# Design review: a minibinder against a Dothideomycetes cupin

The target is a cupin type-1 domain-containing protein from Dothideomycetes: MSTSFIRPKLSIPTTLANIKNTFAPVMVALINNDTELRMVKIKGEFIWHSHPNTDELWYILEGGPLTIRYKAPANTDKGEEEGDGKEGSEGKEEAVVLEKGDVFIVPEGVQHCPFSTEEVSCLVVERTGTLNTGDRGVGERTAVIQDVRN

The starting design is a 94-residue minibinder: QPYPKTPEEKEAVRREYFRRGALGILNRHERRHGDAPALSPRTQRQLRKQLAQFAKDNPDLSERNAALLKEFKATDWSKLTPEEREALIEELAQ

The predicted pose of the binder on its target:
């Protein structure tokens, strides 16, 4: 697979103006044929999901704030019962509130759910082949990531 | 509209995203390791995860998905050239 082709620059403001649907990311760059820069508008609540093969970077462009709820890694203190640990301990639910210019990374495997009361425009960086619905697979909230590169 | 609706559209999305993910994993391996003859254990785990998610994503095709996973596990990827690895991913994605 060749990546020697030089693409014309892309305008973020123009691209944002053309996004019509929330929770429907578009791809604006492909880096090293394995990592996508996506843009998405968020308003309302998405679904709880995770991405088992990629970290997911969020950068807030406009609007918001964006709240990301996530399941922080479970406490692994030894001293609970021997022979336990078979009952998966889900992470503690936490939240981060992101404003314009903020960066946050949801690590691979971490369940999370984005939410905003007002529209927020975001960049998202993650590996190619990542469904927006992640480990939930293709379902009602899945959006095909449109390639909008120049 | 970006939302797949029919079973056929949903299956096409499952295959395309498996294809993109698997090819991306191979491309990253080749860029990082160049002419090394074997896939790293990390790359092998990532490919297995990608296929496992693809197989789980459509339970209505569970027999076919199980066969794909079995074929994937039986393949000695270290004996394939980068081009042959890509061709195999394309074949698995159909």
């Amino acid at each position: 697979m060749s990546t020697s082709f030089i693409r014309p620059k892309l305008s973020i403001p123009t691209t944002l103006a053309n996004i019509k649907n929330t929770f429907a990311p578009v791809m604006v760059a492909l880096i090293n044929n394995d990592t996508e820069l996506r843009m998405v508008k968020i308003k309302g609540e998405f679904i709880w999901h995770s991405h088992p093969n990629t970290d997911e970077l969020w950068y807030i462009l406009e609007g918001g704030p964006l709240t990301i709820r996530y399941k922080a890694p479970a406490n692994t203190d030894k001293g609970e019962e021997e022979g336990d640990g078979k009952e998966g301990s889900e992470g503690k639910e936490e939240a981060v509130v992101l404003e314009k210019g903020d960066v946050f990374i949801v690590p691979e495997g971490v369940q999370h759910c984005p939410f905003s009361t007002e529209e927020v425009s975001c960049l998202v960086v993650e590996r190619t082949g990542t469904l927006n619905t992640g480990d939930r697979g293709v379902g009602e909230r899945t959006a095909v990531i449109q390639d909008v590169r120049n | 509209q970006p939302y797949p609706k029919t079973p056929e559209e949903k299956e096409a999305v499952r295959r395309e995203y498996f294809r993109r993910g698997a090819l991306g994993i191979l491309n990253r391996h080749e860029r990082r390791h160049g002419d090394a003859p074997a896939l790293s254990p990390r790359t092998q785990r990532q490919l297995r995860k990608q296929l496992a998610q693809f197989a789980k994503d459509n339970p209505d095709l569970s027999e076919r998905n199980a066969a794909l996973l079995k074929e994937f596990k039986a393949t000695d990827w270290s004996k394939l050239t980068p081009e042959e690895r890509e061709a195999l991913i394309e074949e698995l994605a159909q």

The site is mostly loops. The binder's N-terminus lies against target residues 21–24 and 143–144. Its helix 1 runs along target loop 128–145 and reaches target N32, D34 and R127, while its helix 2 meets target P52, N53 and E108. Below, residues belong to the binder unless marked as the target's.

All structures and changes in binding described here are computed, not measured.

## Trial 1: Y17E + G24E

With Y17E + G24E in place, predicted binding is far weaker than for the starting design. Y17, on helix 1, rests against target G129, T130, L131 and I145 and hydrogen-bonds to the I145 backbone, while G24 grazes target D34. The variant cannot be placed reliably, perhaps because it loses the ring and adds a carboxylate near an aspartate.

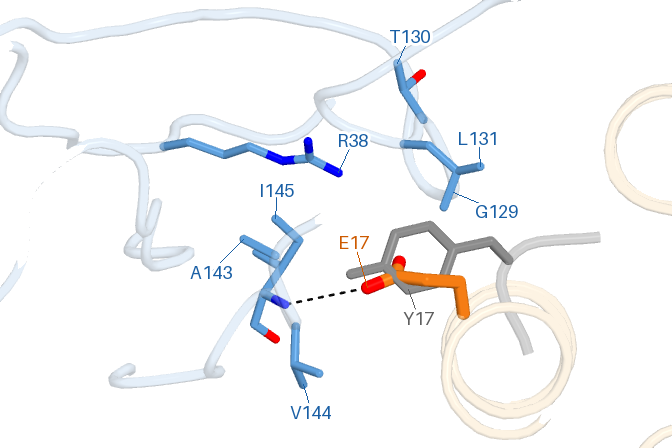
Y17E beside target G129, T130, L131 and I145, with the old side chain gray, the new one orange and target residues blue. Throughout, dashed lines are the polar contacts of just the one model drawn; the text follows the consensus of the predictions, so the two can differ.

## Trial 2: V13L + D57N

For V13L + D57N, the prediction is weaker binding than at the start. L13 keeps valine's contacts with target V138 and V144 and adds target L131, while loop residue 57 stays against target G137. These contacts do not explain the decline.

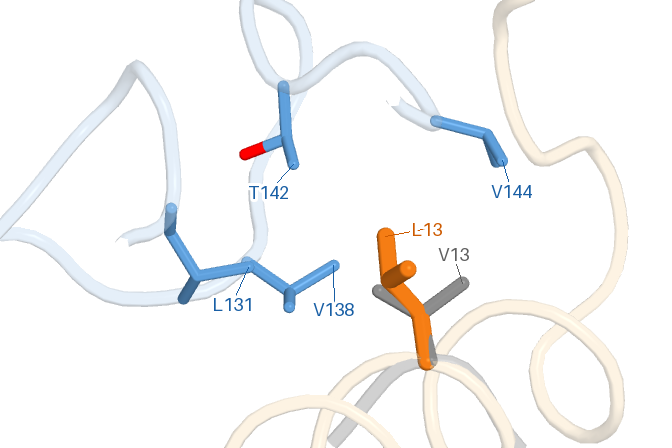
V13L among target L131, V138 and V144.

## Trial 3: P2M + R14N + Q50Y

The expected effect of P2M + R14N + Q50Y on affinity is strongly detrimental. M2 retains the backbone hydrogen bond to target V144, but the shorter N14 hardly reaches target V138. Y50 hydrogen-bonds to the target G129 backbone instead of target N53, which also loses its bond to Q46. The cost may be shared among these sites.

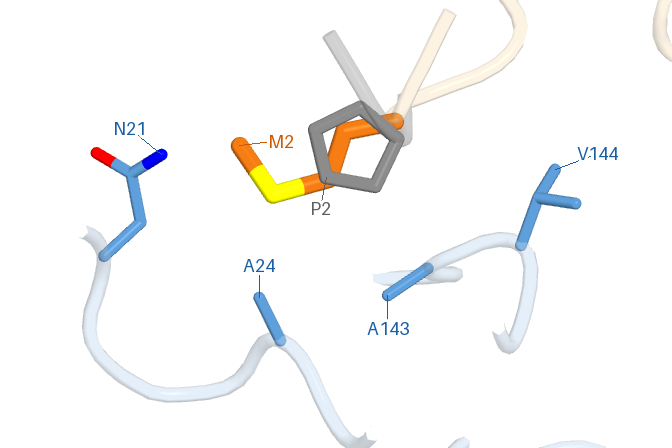
P2M near target N21, A24, A143 and V144.

## Trial 4: Y3R + N27A + R28Q

If tested, Y3R + N27A + R28Q is predicted to come out ahead of the starting design. In the N-terminal loop, R3 keeps tyrosine's hydrogen bond to the target T22 backbone and adds the backbones of target F23, R141 and T142. Arginine's donors suit such exposed carbonyls.

On helix 1, Q28 replaces a like-charge approach to target R127 with a hydrogen bond, while A27 gives up a bond to the target N32 backbone. R3 and Q28 are both plausible contributors, though neither is isolated. All three substitutions carry forward.

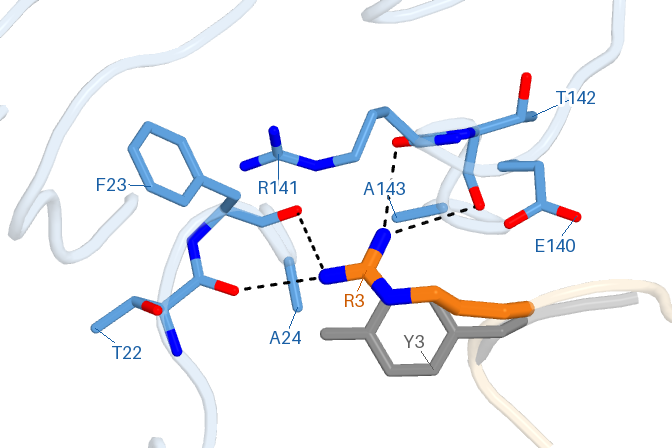
Y3R with target T22, F23, R141 and T142.

## Trial 5: P2S + R45E + K49E

The P2S + R45E + K49E variant shows much poorer modelled binding than the best design so far. On helix 2, K49 bonds to the target P52 backbone and forms a salt bridge with target E108. E49 trades both for a bond to target N53. S2 loses the backbone pairing with target V144, and position 45 has no stable contact either way, so the damage probably lies at 2 or 49.

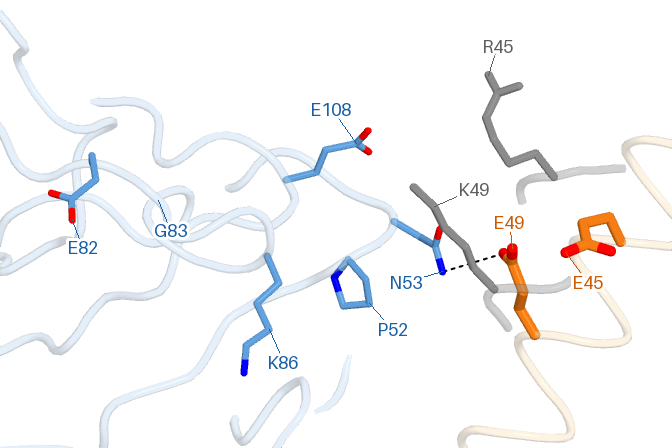
K49E and R45E with target P52, N53 and E108.

## Trial 6: R14L + R20N

Introduced into this binder, R14L + R20N is a predicted setback. L14 still rests against target V138, and N20 loses only a marginal contact with target E36. Removing positive charge may matter, but the contacts offer no clear cause.

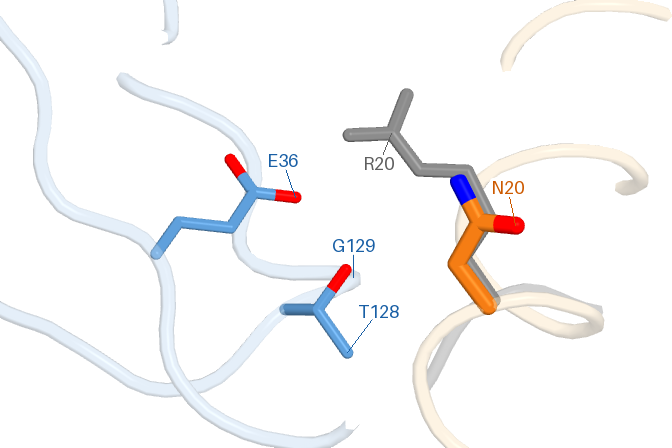
R20N near target E36, T128 and G129.

## Trial 7: R14F + Y17R + Q50L

With R14F + Y17R + Q50L in place, computed binding is far weaker than for the best design so far. No dependable complex emerges, so the new contacts are unknown. Arginine may fit poorly where Y17 lies on the target loop, and leucine cannot reproduce the Q50 hydrogen bond to target N53.

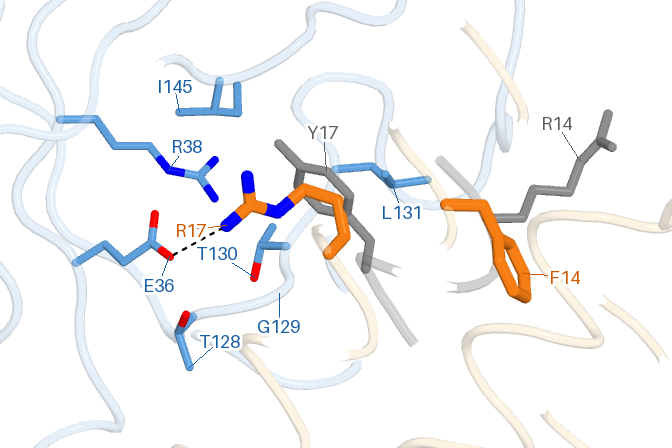
Y17R and R14F with target G129, T130, L131 and I145.

## Trial 8: K10R + Y17N

For K10R + Y17N, the prediction is weakened binding. R10 touches target V138 as lysine does. N17 hydrogen-bonds to the backbones of target G129, T130 and L131 but loses target I145, suggesting that extra polar bonds do not replace a ring spanning both stretches of the loop.

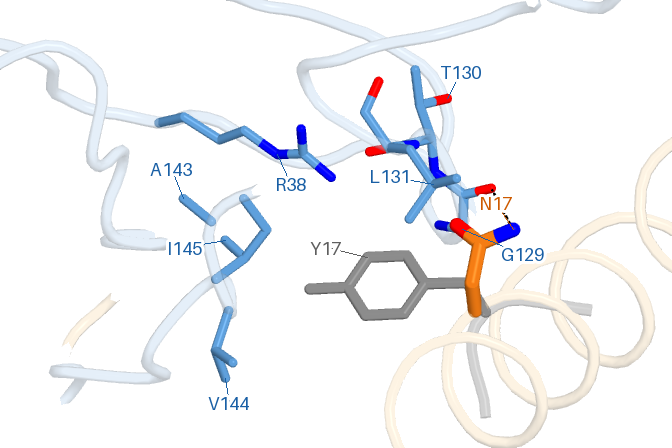
Y17N beside target G129, T130, L131 and I145.

## Trial 9: I25N + K49H + K56E

The expected effect of I25N + K49H + K56E on affinity is severely detrimental. N25 gains a hydrogen bond to target R127, and H49 one to target N53. However, the K49 links to target P52 and E108 disappear, as does the K56 bond to the target D135 backbone. Q46 and Q50 also lose their bonds to target N53, so losses around helix 2 probably outweigh the gains.

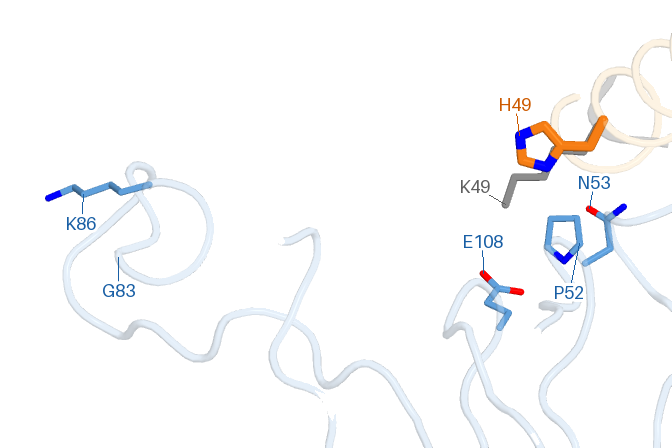
K49H with target P52, N53 and E108.

## Trial 10: Y17R + G21N + R45A

Y17R + G21N + R45A is predicted to fall far behind the best design so far. Its placement on the target is uncertain. R45 has no lasting contact to lose, so likelier causes are the missing Y17 ring and added bulk at G21, which sits close to target T128 and G129.

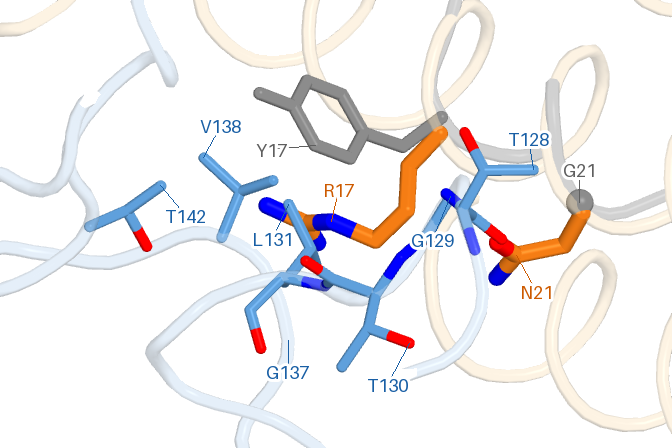
Y17R and G21N, overlaid on the earlier design's pose, near target T128, G129, T130 and L131.

## Trial 11: Y17F + Q28R + R31L

The Y17F + Q28R + R31L variant shows much poorer predicted binding. F17 preserves the ring's packing but lacks the hydroxyl for the target I145 backbone. R28 gains a salt bridge with target D34 while returning positive charge to the vicinity of target R127. L31 loses arginine's salt bridge with target D34 and its bond to the target N32 backbone. Any of these changes could contribute.

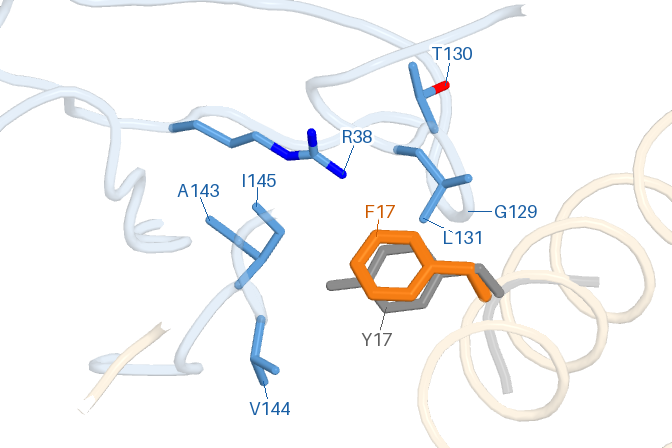
Y17F against target G129, T130, L131 and I145.

## Trial 12: I25V + Q28R + R42F

In this binder, I25V + Q28R + R42F is a modelled setback. V25 remains peripheral, and F42 removes a positive charge near target R127 without making a stable contact. That relief may be outweighed by the loss of hydrogen bonds from Q28 to target R127 and from Q46 and Q50 to target N53.

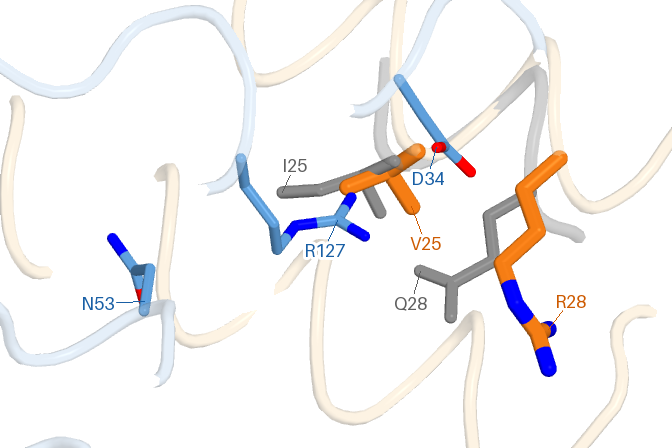
Q28R and I25V near target D34, N53 and R127.

## Trial 13: Q28F + R31F

With Q28F + R31F in place, binding is computed to be far weaker. Neither ring engages the target steadily, and the polar links to target R127, N32 and D34 vanish. This charged patch appears to favor hydrogen-bonding partners over hydrophobic bulk.

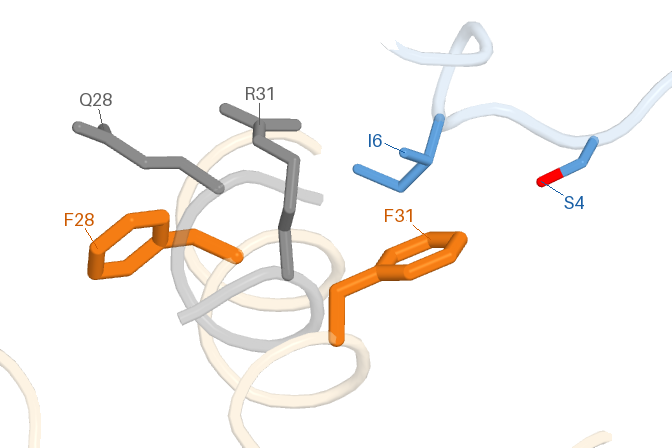
R31F and Q28F with target S4 and I6, the old binder overlaid on the new pose.

## Trial 14: Y17K + I25T

For Y17K + I25T, the prediction is greatly weakened binding. The variant has no reliable bound arrangement. Since I25 only brushes target N53 and R127, replacing the flat Y17 ring with a flexible, charged chain is the likelier cause.

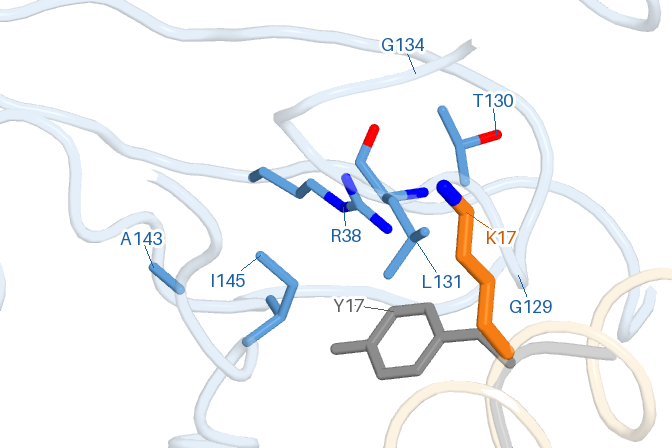
Y17K, overlaid on the earlier design's pose, beside target G129, T130, L131 and I145.

## Trial 15: R14Y + Q50I

The expected effect of R14Y + Q50I on affinity is detrimental. Y14 adds contact with target G137 and a bond to the target V138 backbone. I50 cannot keep glutamine's hydrogen bond to target N53, and Q46 loses its bond there too, although K49 gains one. The disturbance on helix 2 may cost more than Y14 offers.

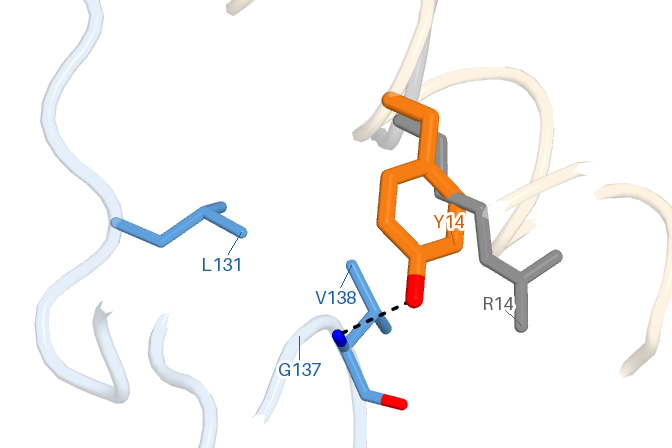
R14Y near target L131, G137 and V138.

## Trial 16: G21N + Q53N

G21N + Q53N is predicted to come out far behind the best design so far. Both original residues touch the target only lightly, yet the variant cannot be positioned with confidence. As in trial 10, a side chain at 21 may crowd target T128 and G129, though shortening Q53 could also matter.

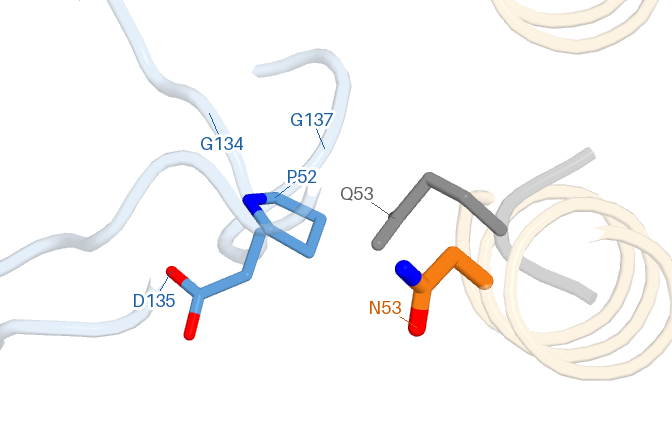
Q53N with target P52, G134, D135 and G137.

## Trial 17: K49N + D57K

The K49N + D57K variant shows better predicted binding than the best design so far. N49 gives up the salt bridge with target E108 but nestles against target P52 and N53, hydrogen-bonding to the latter. K57 lies against target R136 despite their like charges, whereas D57 only skims that loop.

Q50 switches its bond from target N53 to the target G129 backbone, and Q53 gains bonds to the backbones of target G129 and L131. This reseating of helix 2 may explain the gain, though neither substitution is tested alone. Both are kept.

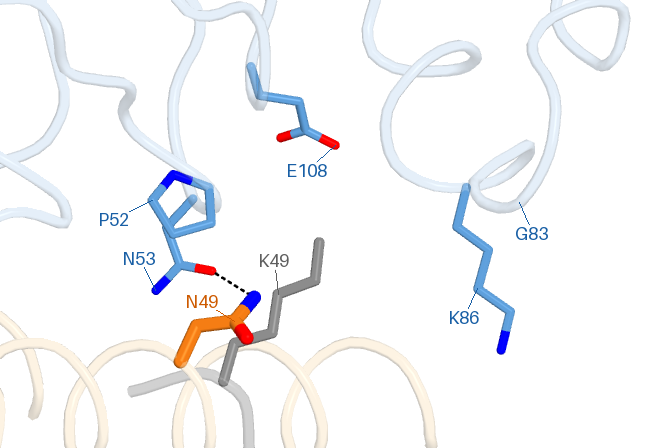
K49N with target P52, N53 and E108.

## The resulting design

The best design overall, predicted to bind better than the start, carries Y3R + N27A + R28Q + K49N + D57K: QPRPKTPEEKEAVRREYFRRGALGILAQHERRHGDAPALSPRTQRQLRNQLAQFAKKNPDLSERNAALLKEFKATDWSKLTPEEREALIEELAQ

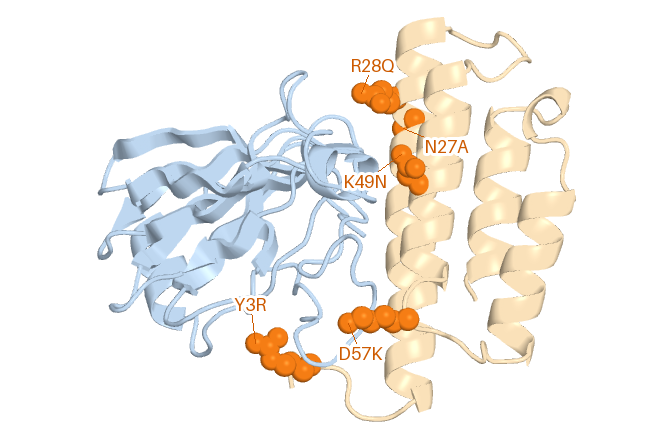
The final complex, with the target pale blue, the binder pale orange and side chains that differ from the start as orange spheres.

## What this target wants

The predictions favor hydrogen bonds to the target's exposed loop backbone, arranged around a tyrosine at 17 that covers target G129–L131 and bonds to target I145. Every variant replacing Y17 fares worse, although all trials combine substitutions, so preferences at single positions remain inferences.

At the N-terminus, the favored design pairs the P2 backbone with target V144 and supplies hydrogen-bond donors through R3. On helix 1, K10, V13 and R14 surround target V138, neutral Q28 bonds to target R127, and positive R31 meets target N32 and D34. On helix 2, amide side chains at 49, 50 and 53 engage target N53, G129 and L131, and the salt bridge to target E108 appears dispensable.

The predictions argue against bulk at G21, acidic residues at 24, 49 and 56, arginine at 28, and hydrophobic replacements at 28, 31 and 50. They also caution against judging a substitution by added contacts alone, since several variants gain some and still fall behind.